The target is the YlbE-like protein from Aeribacillus: MRKDLYLYIQQNPLLKQYIREKPYWYRTLTRHPEFLEKMEISMANDYYLTLPHKIEKFSNSIQMMSMMLAMLQAFREN

The starting antibody Fv, numbered sequentially along each chain, is: VH: EVKLVESEGGLVQPGSSMKFSCTASGFVFFLAYMAWVRQVPGKGLEWVANINADGNEIDYLDSLKSRFIISRDNAKNILYLQMSSLKSEDTATYYCARIMYNGAFEYWGQGTTLTVSS VL: DIVMTQSQKFMSTSVGDRVSVTCKASQNIDDELAWYQQKPGQSPKALIYSASSRASGVPDRFTGSGSGTDFTLTINNVQSEDLAYFCQQVTSPPRTFGGGTKLEIK

A model of the two together, with the target as the first chain:
């Protein structure tokens, strides 16, 4: 994996956790760094978020923020 | 599928204030580092400011930092640029851009034009 | 601040030619340089990142080279009129752009 891509992932707690849970992304991003956005969307879907087009159309913005904040809290606490 | 849409520009007088918004879709906005870039007529591209994902790391072009404020609303997927004490030299097309992990600005809005003239 | 210099503001060329656009940084930036293309009335489009890596969907007729302070974008088989090319250092704020190089196609 490119060093700049690795650092980016390690600096983002959600991405860091997700790639640890789904380690096949290490190989995928080594071969296809352009798939980072696909991993980000996949993480959002797996962790409490709807498909990217729902995120785009955002009548659900407050709901998504609440879900993501709750998920971040869960990862910081035991 | 990635889309960045800047709010409508305008014509304002010197000393006025203006706020641009940029609505983002097609990517996970709260993970993205974002920037504003402007293009002044007769000059090239000028980097204005950047903001990290959670908004706690912000950089400005030194000449603008007293007058311009970048901010973001991750709940609404909106990036902002608040501009005050506008001068004629601030006349430009303003672009919203996403900064990728490699530092490149891969996604750009269509741009919005600010004209500061008396 | 890191100054990015594109010494040629205009370059005359013809469709099908090979053209080299140069960019010089005022200090070492390793490979942390991006290249952009801009058509009149359009926003910039990323071509090259990390000095030599093509952005997604960019044809292989665009190649980037160089490191440190001297960088080159090579364009094979030139195809369009009135295109501008900009370099950008992405090492540190302010993330300055070069002044641009405009191709004038006969």
């Amino acid at each position: 994996m490119r060093k700049d891509l690795y650092l980016y992932i390690q600096q983002n707690p959600l991405l860091k956790q997700y790639i640890r849970e789904k380690p096949y992304w290490y190989r995928t991003l080594t071969r296809h760094p352009e798939f980072l956005e696909k991993m980000e969307i996949s993480m959002a879907n797996d962790y409490y978020l709807t498909l990217p087009h729902k995120i785009e159309k955002f009548s659900n913005s407050i709901q998504m923020m609440s879900m993501m904040l709750a998920m971040l809290q869960a990862f910081r606490e035991n | 599928e990635v889309k960045l849409v800047e709010s409508e520009g305008g014509l304002v007088q010197p000393g006025s204030s203006m706020k641009f918004s940029c609505t983002a879709s097609g990517f996970v906005f709260f993970l993205a580092y974002m920037a504003w870039v402007r293009q002044v007529p007769g000059k090239g591209l000028e980097w204005v400011a950047n903001i990290n994902a959670d908004g706690n790391e912000i950089d400005y072009l030194d000449s603008l930092k007293s007058r311009f404020i970048i901010s973001r609303d991750n709940a609404k997927n909106i990036l902002y640029l608040q501009m005050s004490s506008l001068k004629s030299e601030d006349t430009a097309t303003y672009y919203c851009a996403r900064i990728m992990y490699n530092g490149a600005f891969e996604y750009w809005g269509q741009g919005t034009t600010l004209t500061v003239s008396s | 601040d890191i100054v990015m210099t594109q010494s040629q503001k205009f370059m005359s060329t013809s469709v099908g030619d090979r053209v080299s656009v140069t960019c010089k940084a005022s200090q070492n930036i390793d490979d942390e340089l991006a290249w952009y293309q801009q058509k009149p009335g359009q926003s910039p489009k990323a071509l090259i990142y990390s000095a030599s890596s093509r952005a997604s969907g960019v044809p292989d007729r665009f190649t980037g080279s160089g490191s440190g302070t001297d960088f080159t974008l090579t364009i094979n088989n030139v195809q369009s009129e009135d295109l501008a090319y900009f370099c950008q250092q992405v090492t540190s704020p302010p993330r300055t752009f070069g002044g641009g190089t405009k191709l004038e196609i006969k």

All structures and binding changes described here come from computer prediction, and none is measured in the lab.

## Round 1: VH Leu31

Changing VH leucine 31 to tryptophan is predicted to weaken binding. The leucine, in CDR-H1, lies against the target's Leu15 and Glu40, while its backbone hydrogen-bonds to the target's Tyr8. The variant has no reliable pose, but the rigid indole may simply be too large for this spot. The starting design remains the incumbent, the best so far.

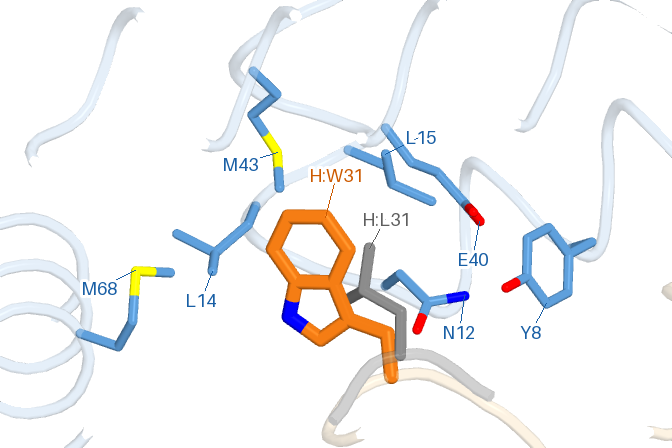
VH leucine 31 to tryptophan, overlaid on the earlier pose near target Tyr8, Leu15 and Glu40, with the old side chain gray, the new one orange and the target's residues blue. Only one of the repeated predictions is pictured each time, with dashes for its possible hydrogen bonds; only those that persist from model to model count as bonds in the text.

## Round 2: VH Gly26 and Arg98

VH glycine 26 to asparagine, together with VH arginine 98 to tyrosine, is disfavored by the calculation. The glycine only grazes the target's Ile41 and Glu56, whereas the CDR-H3 arginine forms salt bridges with its Glu37 and Glu40. The variant cannot be placed with confidence. Losing the positive charge is a plausible cause, though the paired changes cannot be separated, and neither is kept.

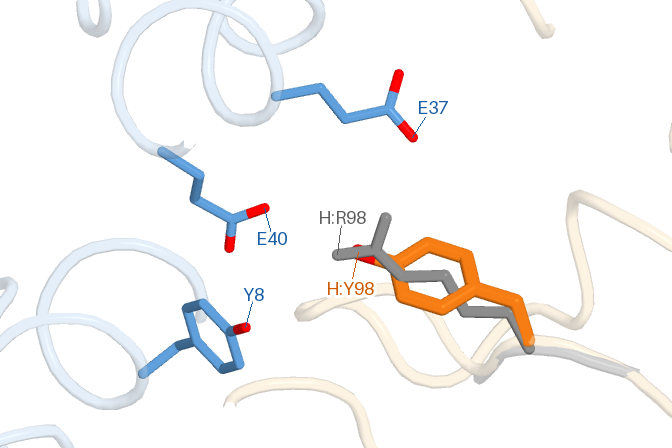
VH arginine 98 to tyrosine, overlaid on the earlier pose beside target Tyr8, Glu37 and Glu40.

## Round 3: VH Met100

VH methionine 100 to lysine leaves predicted binding about the same. This CDR-H3 methionine rests against the target's Glu37, so a lysine could in principle add a salt bridge. No dependable pose emerges to show one, and the incumbent keeps its methionine.

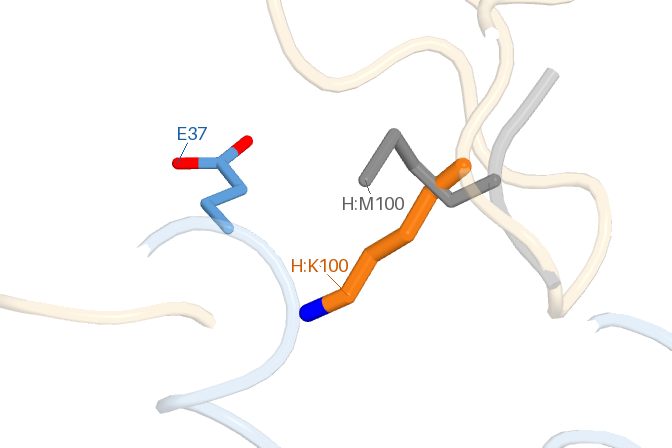
VH methionine 100 to lysine, beside target Glu37.

## Round 4: VH Leu31 and VL Tyr49

The combination of VH leucine 31 to asparagine and VL tyrosine 49 to glutamate comes out behind in the prediction. Asparagine puts a polar amide where leucine meets the target's hydrophobic Leu15. Glutamate adds a charge at a framework position that only brushes the target's Arg2 and Pro33. With the new pose uncertain, either change could be responsible, and both are dropped.

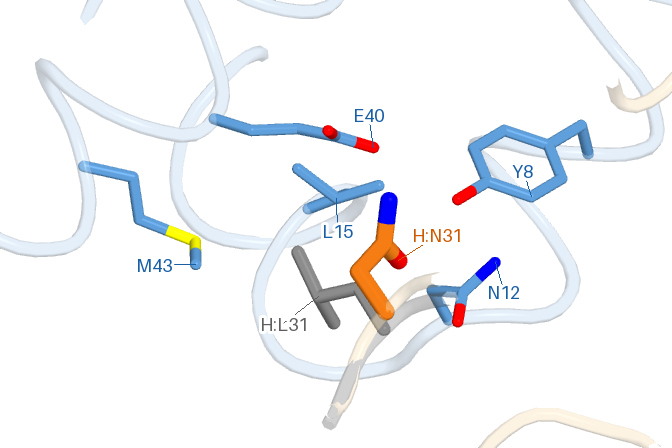
VH leucine 31 to asparagine, overlaid on the earlier pose near target Tyr8, Leu15 and Glu40.

## Round 5: VH Arg98

On its own, VH arginine 98 to asparagine is expected to hurt binding. A short, neutral amide cannot reproduce the salt bridges to the target's Glu37 and Glu40, and the model finds no convincing pose. Like the tyrosine of round 2, it removes a positive charge, which suggests that this acidic patch needs one. The arginine stays.

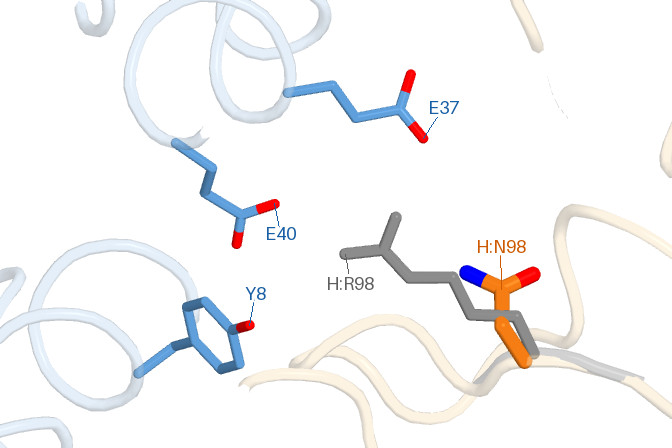
VH arginine 98 to asparagine, overlaid on the earlier pose beside target Tyr8, Glu37 and Glu40.

## Round 6: VH Tyr33

VH tyrosine 33 to asparagine is predicted to improve binding, and the variant becomes the incumbent. Neither side chain at this CDR-H1 position makes steady contact with the target, so direct contacts do not explain the gain. The pose does shift, and removing a bulky ring may let the neighboring loops settle differently.

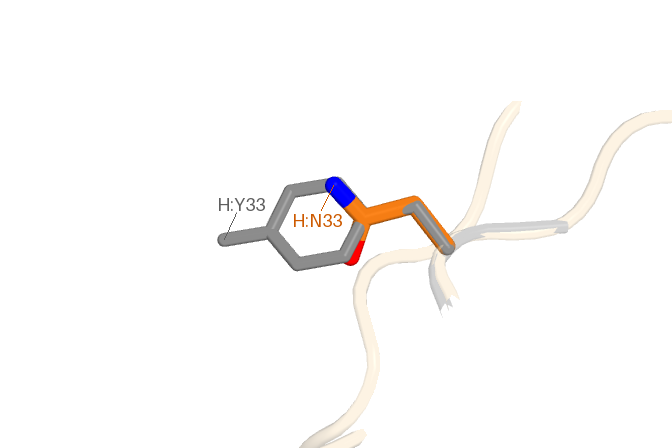
VH tyrosine 33 to asparagine, with the old binder overlaid on the new pose and no target residue close enough to draw.

## Round 7: VH Tyr101

The calculation strongly disfavors VH tyrosine 101 to leucine. From CDR-H3, the tyrosine packs against the target's Asp4, Leu5, Tyr8 and Leu36, all in helices. Leucine is hydrophobic but lacks the flat ring and its hydroxyl, and the variant yields no trustworthy pose. Hydrophobicity alone seems insufficient here, and the change is discarded.

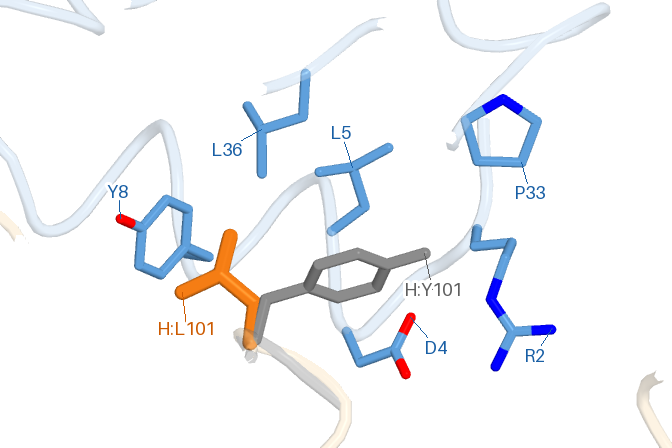
VH tyrosine 101 to leucine, overlaid on the earlier pose among target Asp4, Leu5, Tyr8 and Leu36.

## Round 8: VH Asp54

With VH aspartate 54 to arginine, the design falls far behind in the prediction. The aspartate, in CDR-H2, sits against the target's Ser61. Arginine reverses the charge and adds considerable length, either of which could disturb the fit. That modest contact does little to explain so large a loss, and the variant's pose is unresolved. The incumbent stands.

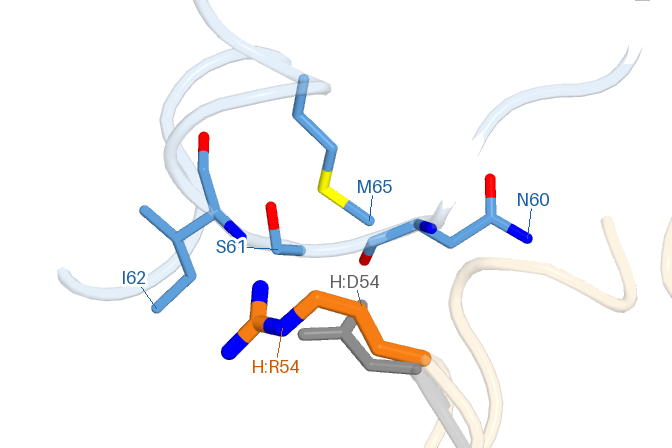
VH aspartate 54 to arginine, overlaid on the earlier pose near target Asn60, Ser61 and Ile62.

## Round 9: VH Tyr101

VH tyrosine 101 to arginine is predicted to impair binding severely. Although the target's Asp4 offers a possible charge partner, the tyrosine also lies against its Leu5, Tyr8 and Leu36, a largely nonpolar surface. No confident arrangement is found for the arginine. Taken with the leucine result, this points to a need for the ring's shape, and the tyrosine is retained.

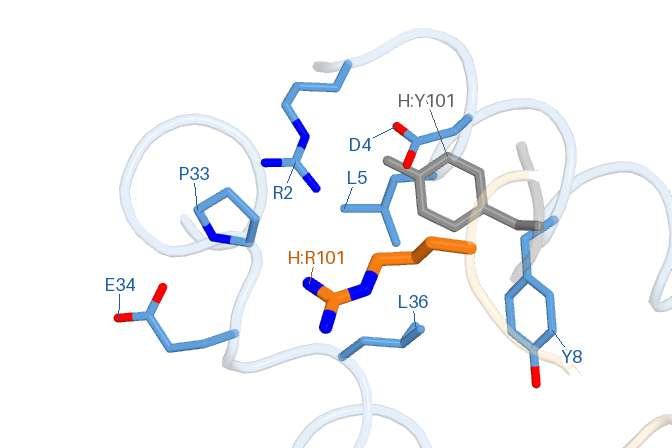
VH tyrosine 101 to arginine, among target Asp4, Leu5, Tyr8 and Leu36.

## Round 10: VH Asn102

Changing VH asparagine 102 to arginine is expected to hurt binding badly, and it is not adopted. The asparagine makes only glancing contact with the target's Asp4, which does not account for the loss. The variant has no reliable pose, and a long side chain might unsettle CDR-H3 next to VH Tyr101. A nearby acid is no guarantee that a positive charge will help.

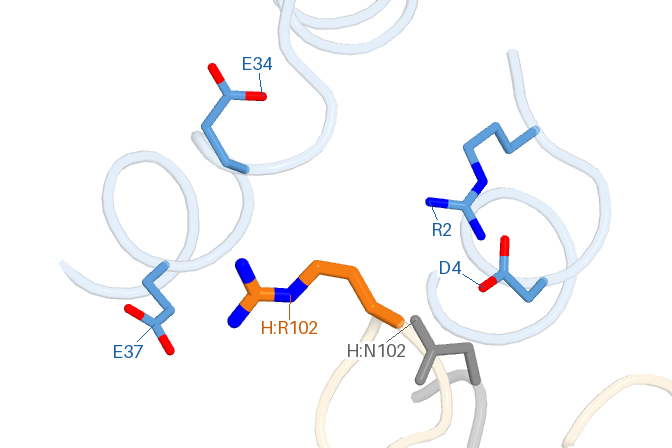
VH asparagine 102 to arginine, near target Arg2, Asp4 and Glu37.

## Round 11: VH Glu106 and VL Ser56

VH glutamate 106 to lysine, paired with VL serine 56 to alanine, comes out far ahead in the prediction. The CDR-H3 glutamate has no steady target contact, but the lysine forms a salt bridge with the target's Glu37. In CDR-L2, the alanine gives up the serine's contact with the target's Glu34. Replacing an acid with a base near an acidic surface is an appealing explanation, although neither change is tested alone. Both enter the new incumbent.

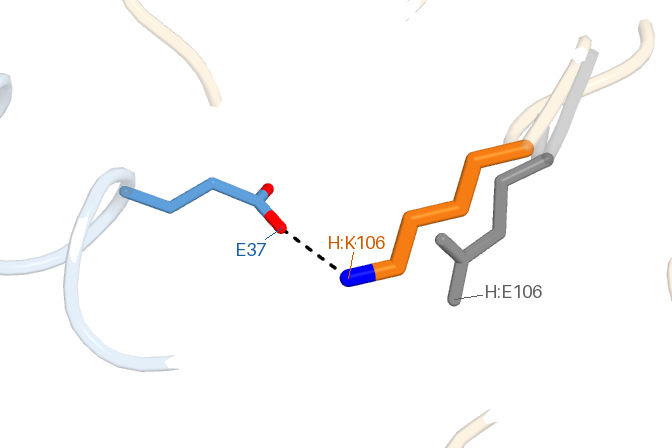
VH glutamate 106 to lysine beside target Glu37, with the old binder overlaid on the new pose.

## Round 12: VH Tyr101

Tried on the updated incumbent, VH tyrosine 101 to arginine is again strongly disfavored by the calculation. The tyrosine still nestles against the target's Asp4, Leu5, Tyr8 and Leu36, and its replacement again leaves the pose uncertain. The new salt bridge elsewhere does not appear to make the ring dispensable, so it stays.

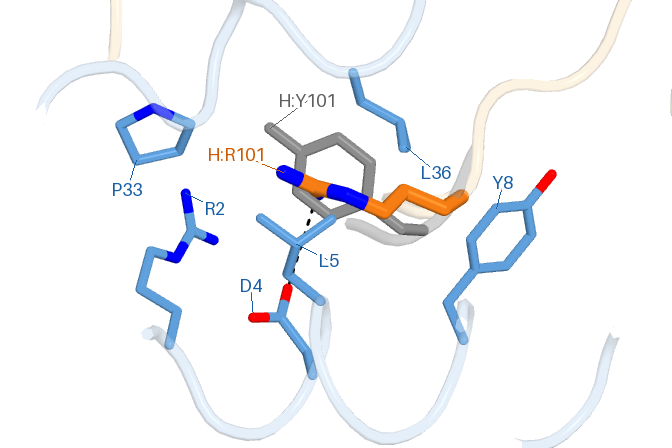
VH tyrosine 101 to arginine, near target Asp4, Leu5, Tyr8 and Leu36.

## Round 13: VH Val28

VH valine 28 to histidine is predicted to weaken binding greatly. This CDR-H1 valine fits against Glu40, Ile41 and Ala44 on a target helix. Histidine is larger and more polar, and probably suits that surface poorly, though there is no dependable pose to confirm it. The incumbent keeps valine.

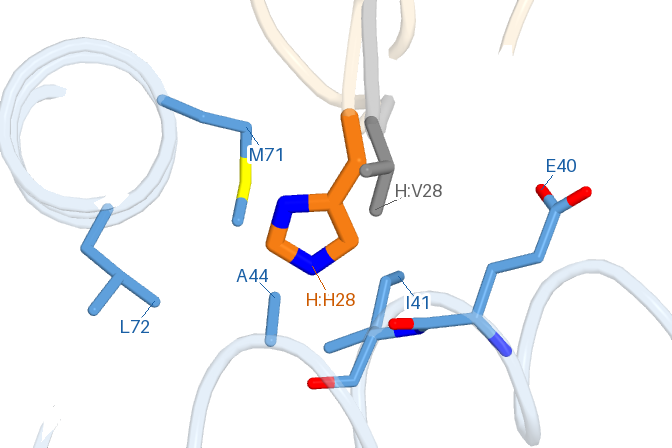
VH valine 28 to histidine, overlaid on the earlier pose beside target Glu40, Ile41 and Ala44.

## Round 14: VH Tyr107 and VL Ser50

Together, VH tyrosine 107 to phenylalanine and VL serine 50 to asparagine are expected to hurt binding. In CDR-H3, phenylalanine still lies against the target's Glu37 but lacks the hydroxyl that hydrogen-bonds to it. In CDR-L2, asparagine only skims the target's Arg2, to which serine makes a hydrogen bond. The pose shifts, and VH Met100 loses its contact with the target's Glu37. Either change may contribute, and neither is carried forward.

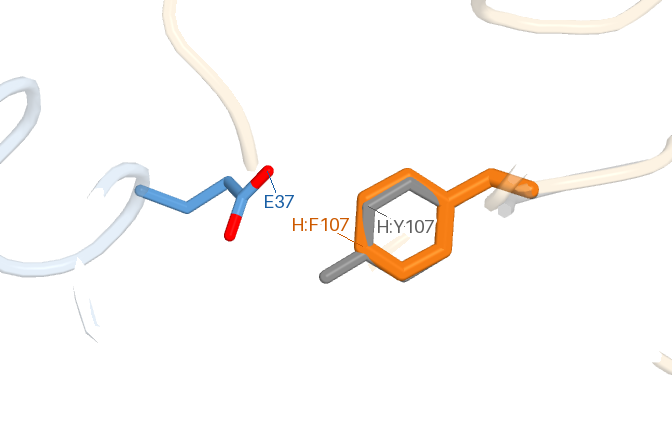
VH tyrosine 107 to phenylalanine beside target Glu37, with the old binder overlaid on the new pose.

## Round 15: VH Leu31

The calculation favors VH leucine 31 to valine, which joins the incumbent. Valine preserves the backbone hydrogen bond to the target's Tyr8 and the packing against its Leu15 and Glu40, while trading contact with its Met43 for Asn12. As the pose shifts, VH Val28 reaches the target's Phe75, and VH Phe30 and Asn74 meet its Met71. VL Ser50 loses its hydrogen bond to the target's Arg2, so that bond appears expendable.

A smaller nonpolar side chain may let CDR-H1 seat more fully. This reading also fits the earlier results with bulky tryptophan and, less directly, polar asparagine.

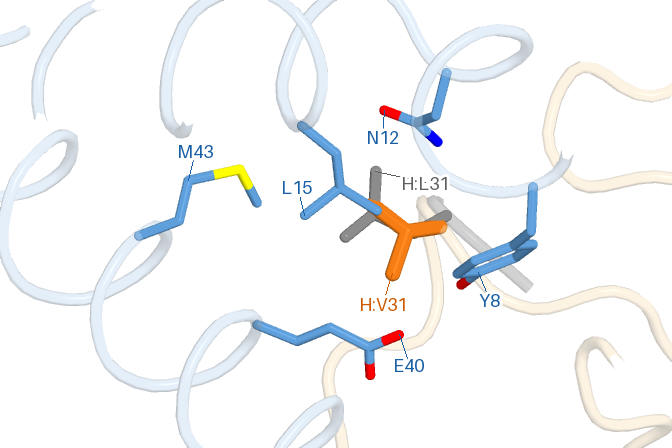
VH leucine 31 to valine, among target Tyr8, Asn12, Leu15, Glu40 and Met43.

## Round 16: VH Tyr107

VH tyrosine 107 to aspartate is predicted to impair binding sharply and is set aside. Where tyrosine packs against and hydrogen-bonds to the target's Glu37, aspartate brings a like charge close to it. VH Arg98 also loses its hydrogen bond to the target's Tyr8 and its salt bridge with the target's Glu40, and VH Met100 comes away from the target's Glu37. Repulsion probably disrupts the surrounding network, adding to the loss of the hydroxyl that phenylalanine also lacks.

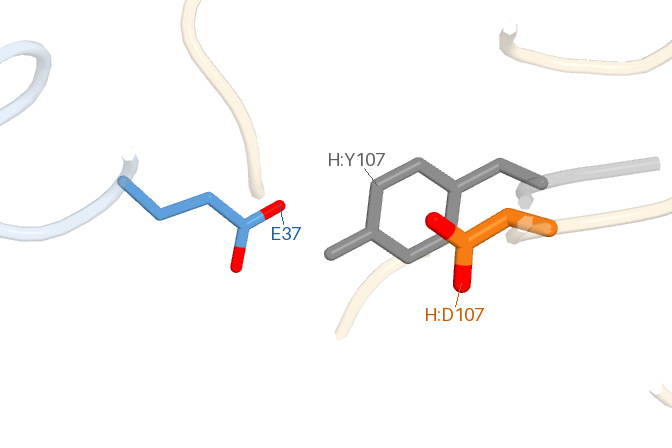
VH tyrosine 107 to aspartate, beside target Glu37.

## What the target wants

The best design overall carries VH Val31, Asn33 and Lys106 along with VL Ala56. It comes out far ahead of the start in the prediction, with a confidently modelled interface.

Its sequence is: VH: EVKLVESEGGLVQPGSSMKFSCTASGFVFFVANMAWVRQVPGKGLEWVANINADGNEIDYLDSLKSRFIISRDNAKNILYLQMSSLKSEDTATYYCARIMYNGAFKYWGQGTTLTVSS VL: DIVMTQSQKFMSTSVGDRVSVTCKASQNIDDELAWYQQKPGQSPKALIYSASSRAAGVPDRFTGSGSGTDFTLTINNVQSEDLAYFCQQVTSPPRTFGGGTKLEIK

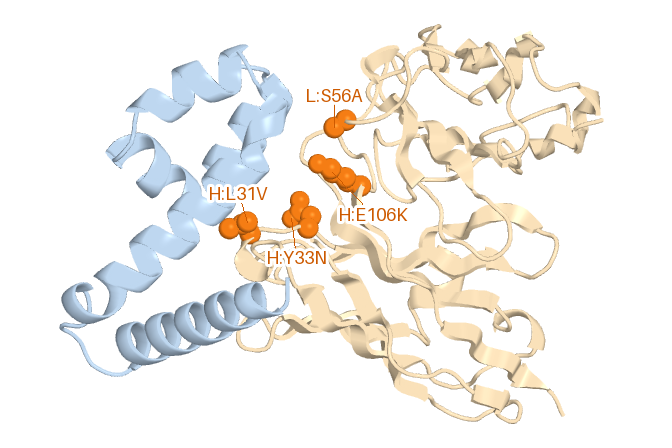
The whole final complex, with the target pale blue, the binder pale orange and the side chains that differ from the start as orange spheres.

The predictions favor positive charges and hydrogen-bond donors facing the target's Glu37 and Glu40. VH Arg98 pairs with the target's Glu40 and hydrogen-bonds to its Tyr8, while VH Lys106, Tyr107 and Met100 surround its Glu37. They also favor tyrosine at VH 101, spread across the target's Asp4, Leu5, Tyr8 and Leu36.

In CDR-H1, compact nonpolar side chains fare best at VH 28 and 31, with valines against the target's Ile41, Ala44 and Phe75 and its Leu15, respectively. Between them, VH Phe30 covers the target's Leu14, Met43 and Met71, although no round tests it. Asparagine is preferred to tyrosine at VH 33, apparently for indirect reasons.

The calculations argue against bulky rings at VH 28 or 31, loss of the charge at VH 98, leucine or arginine at VH 101, and an acid next to the target's Glu37. They also disfavor arginine at VH 54 and 102, so positive charge is expected to help only where it fits and can reach a partner.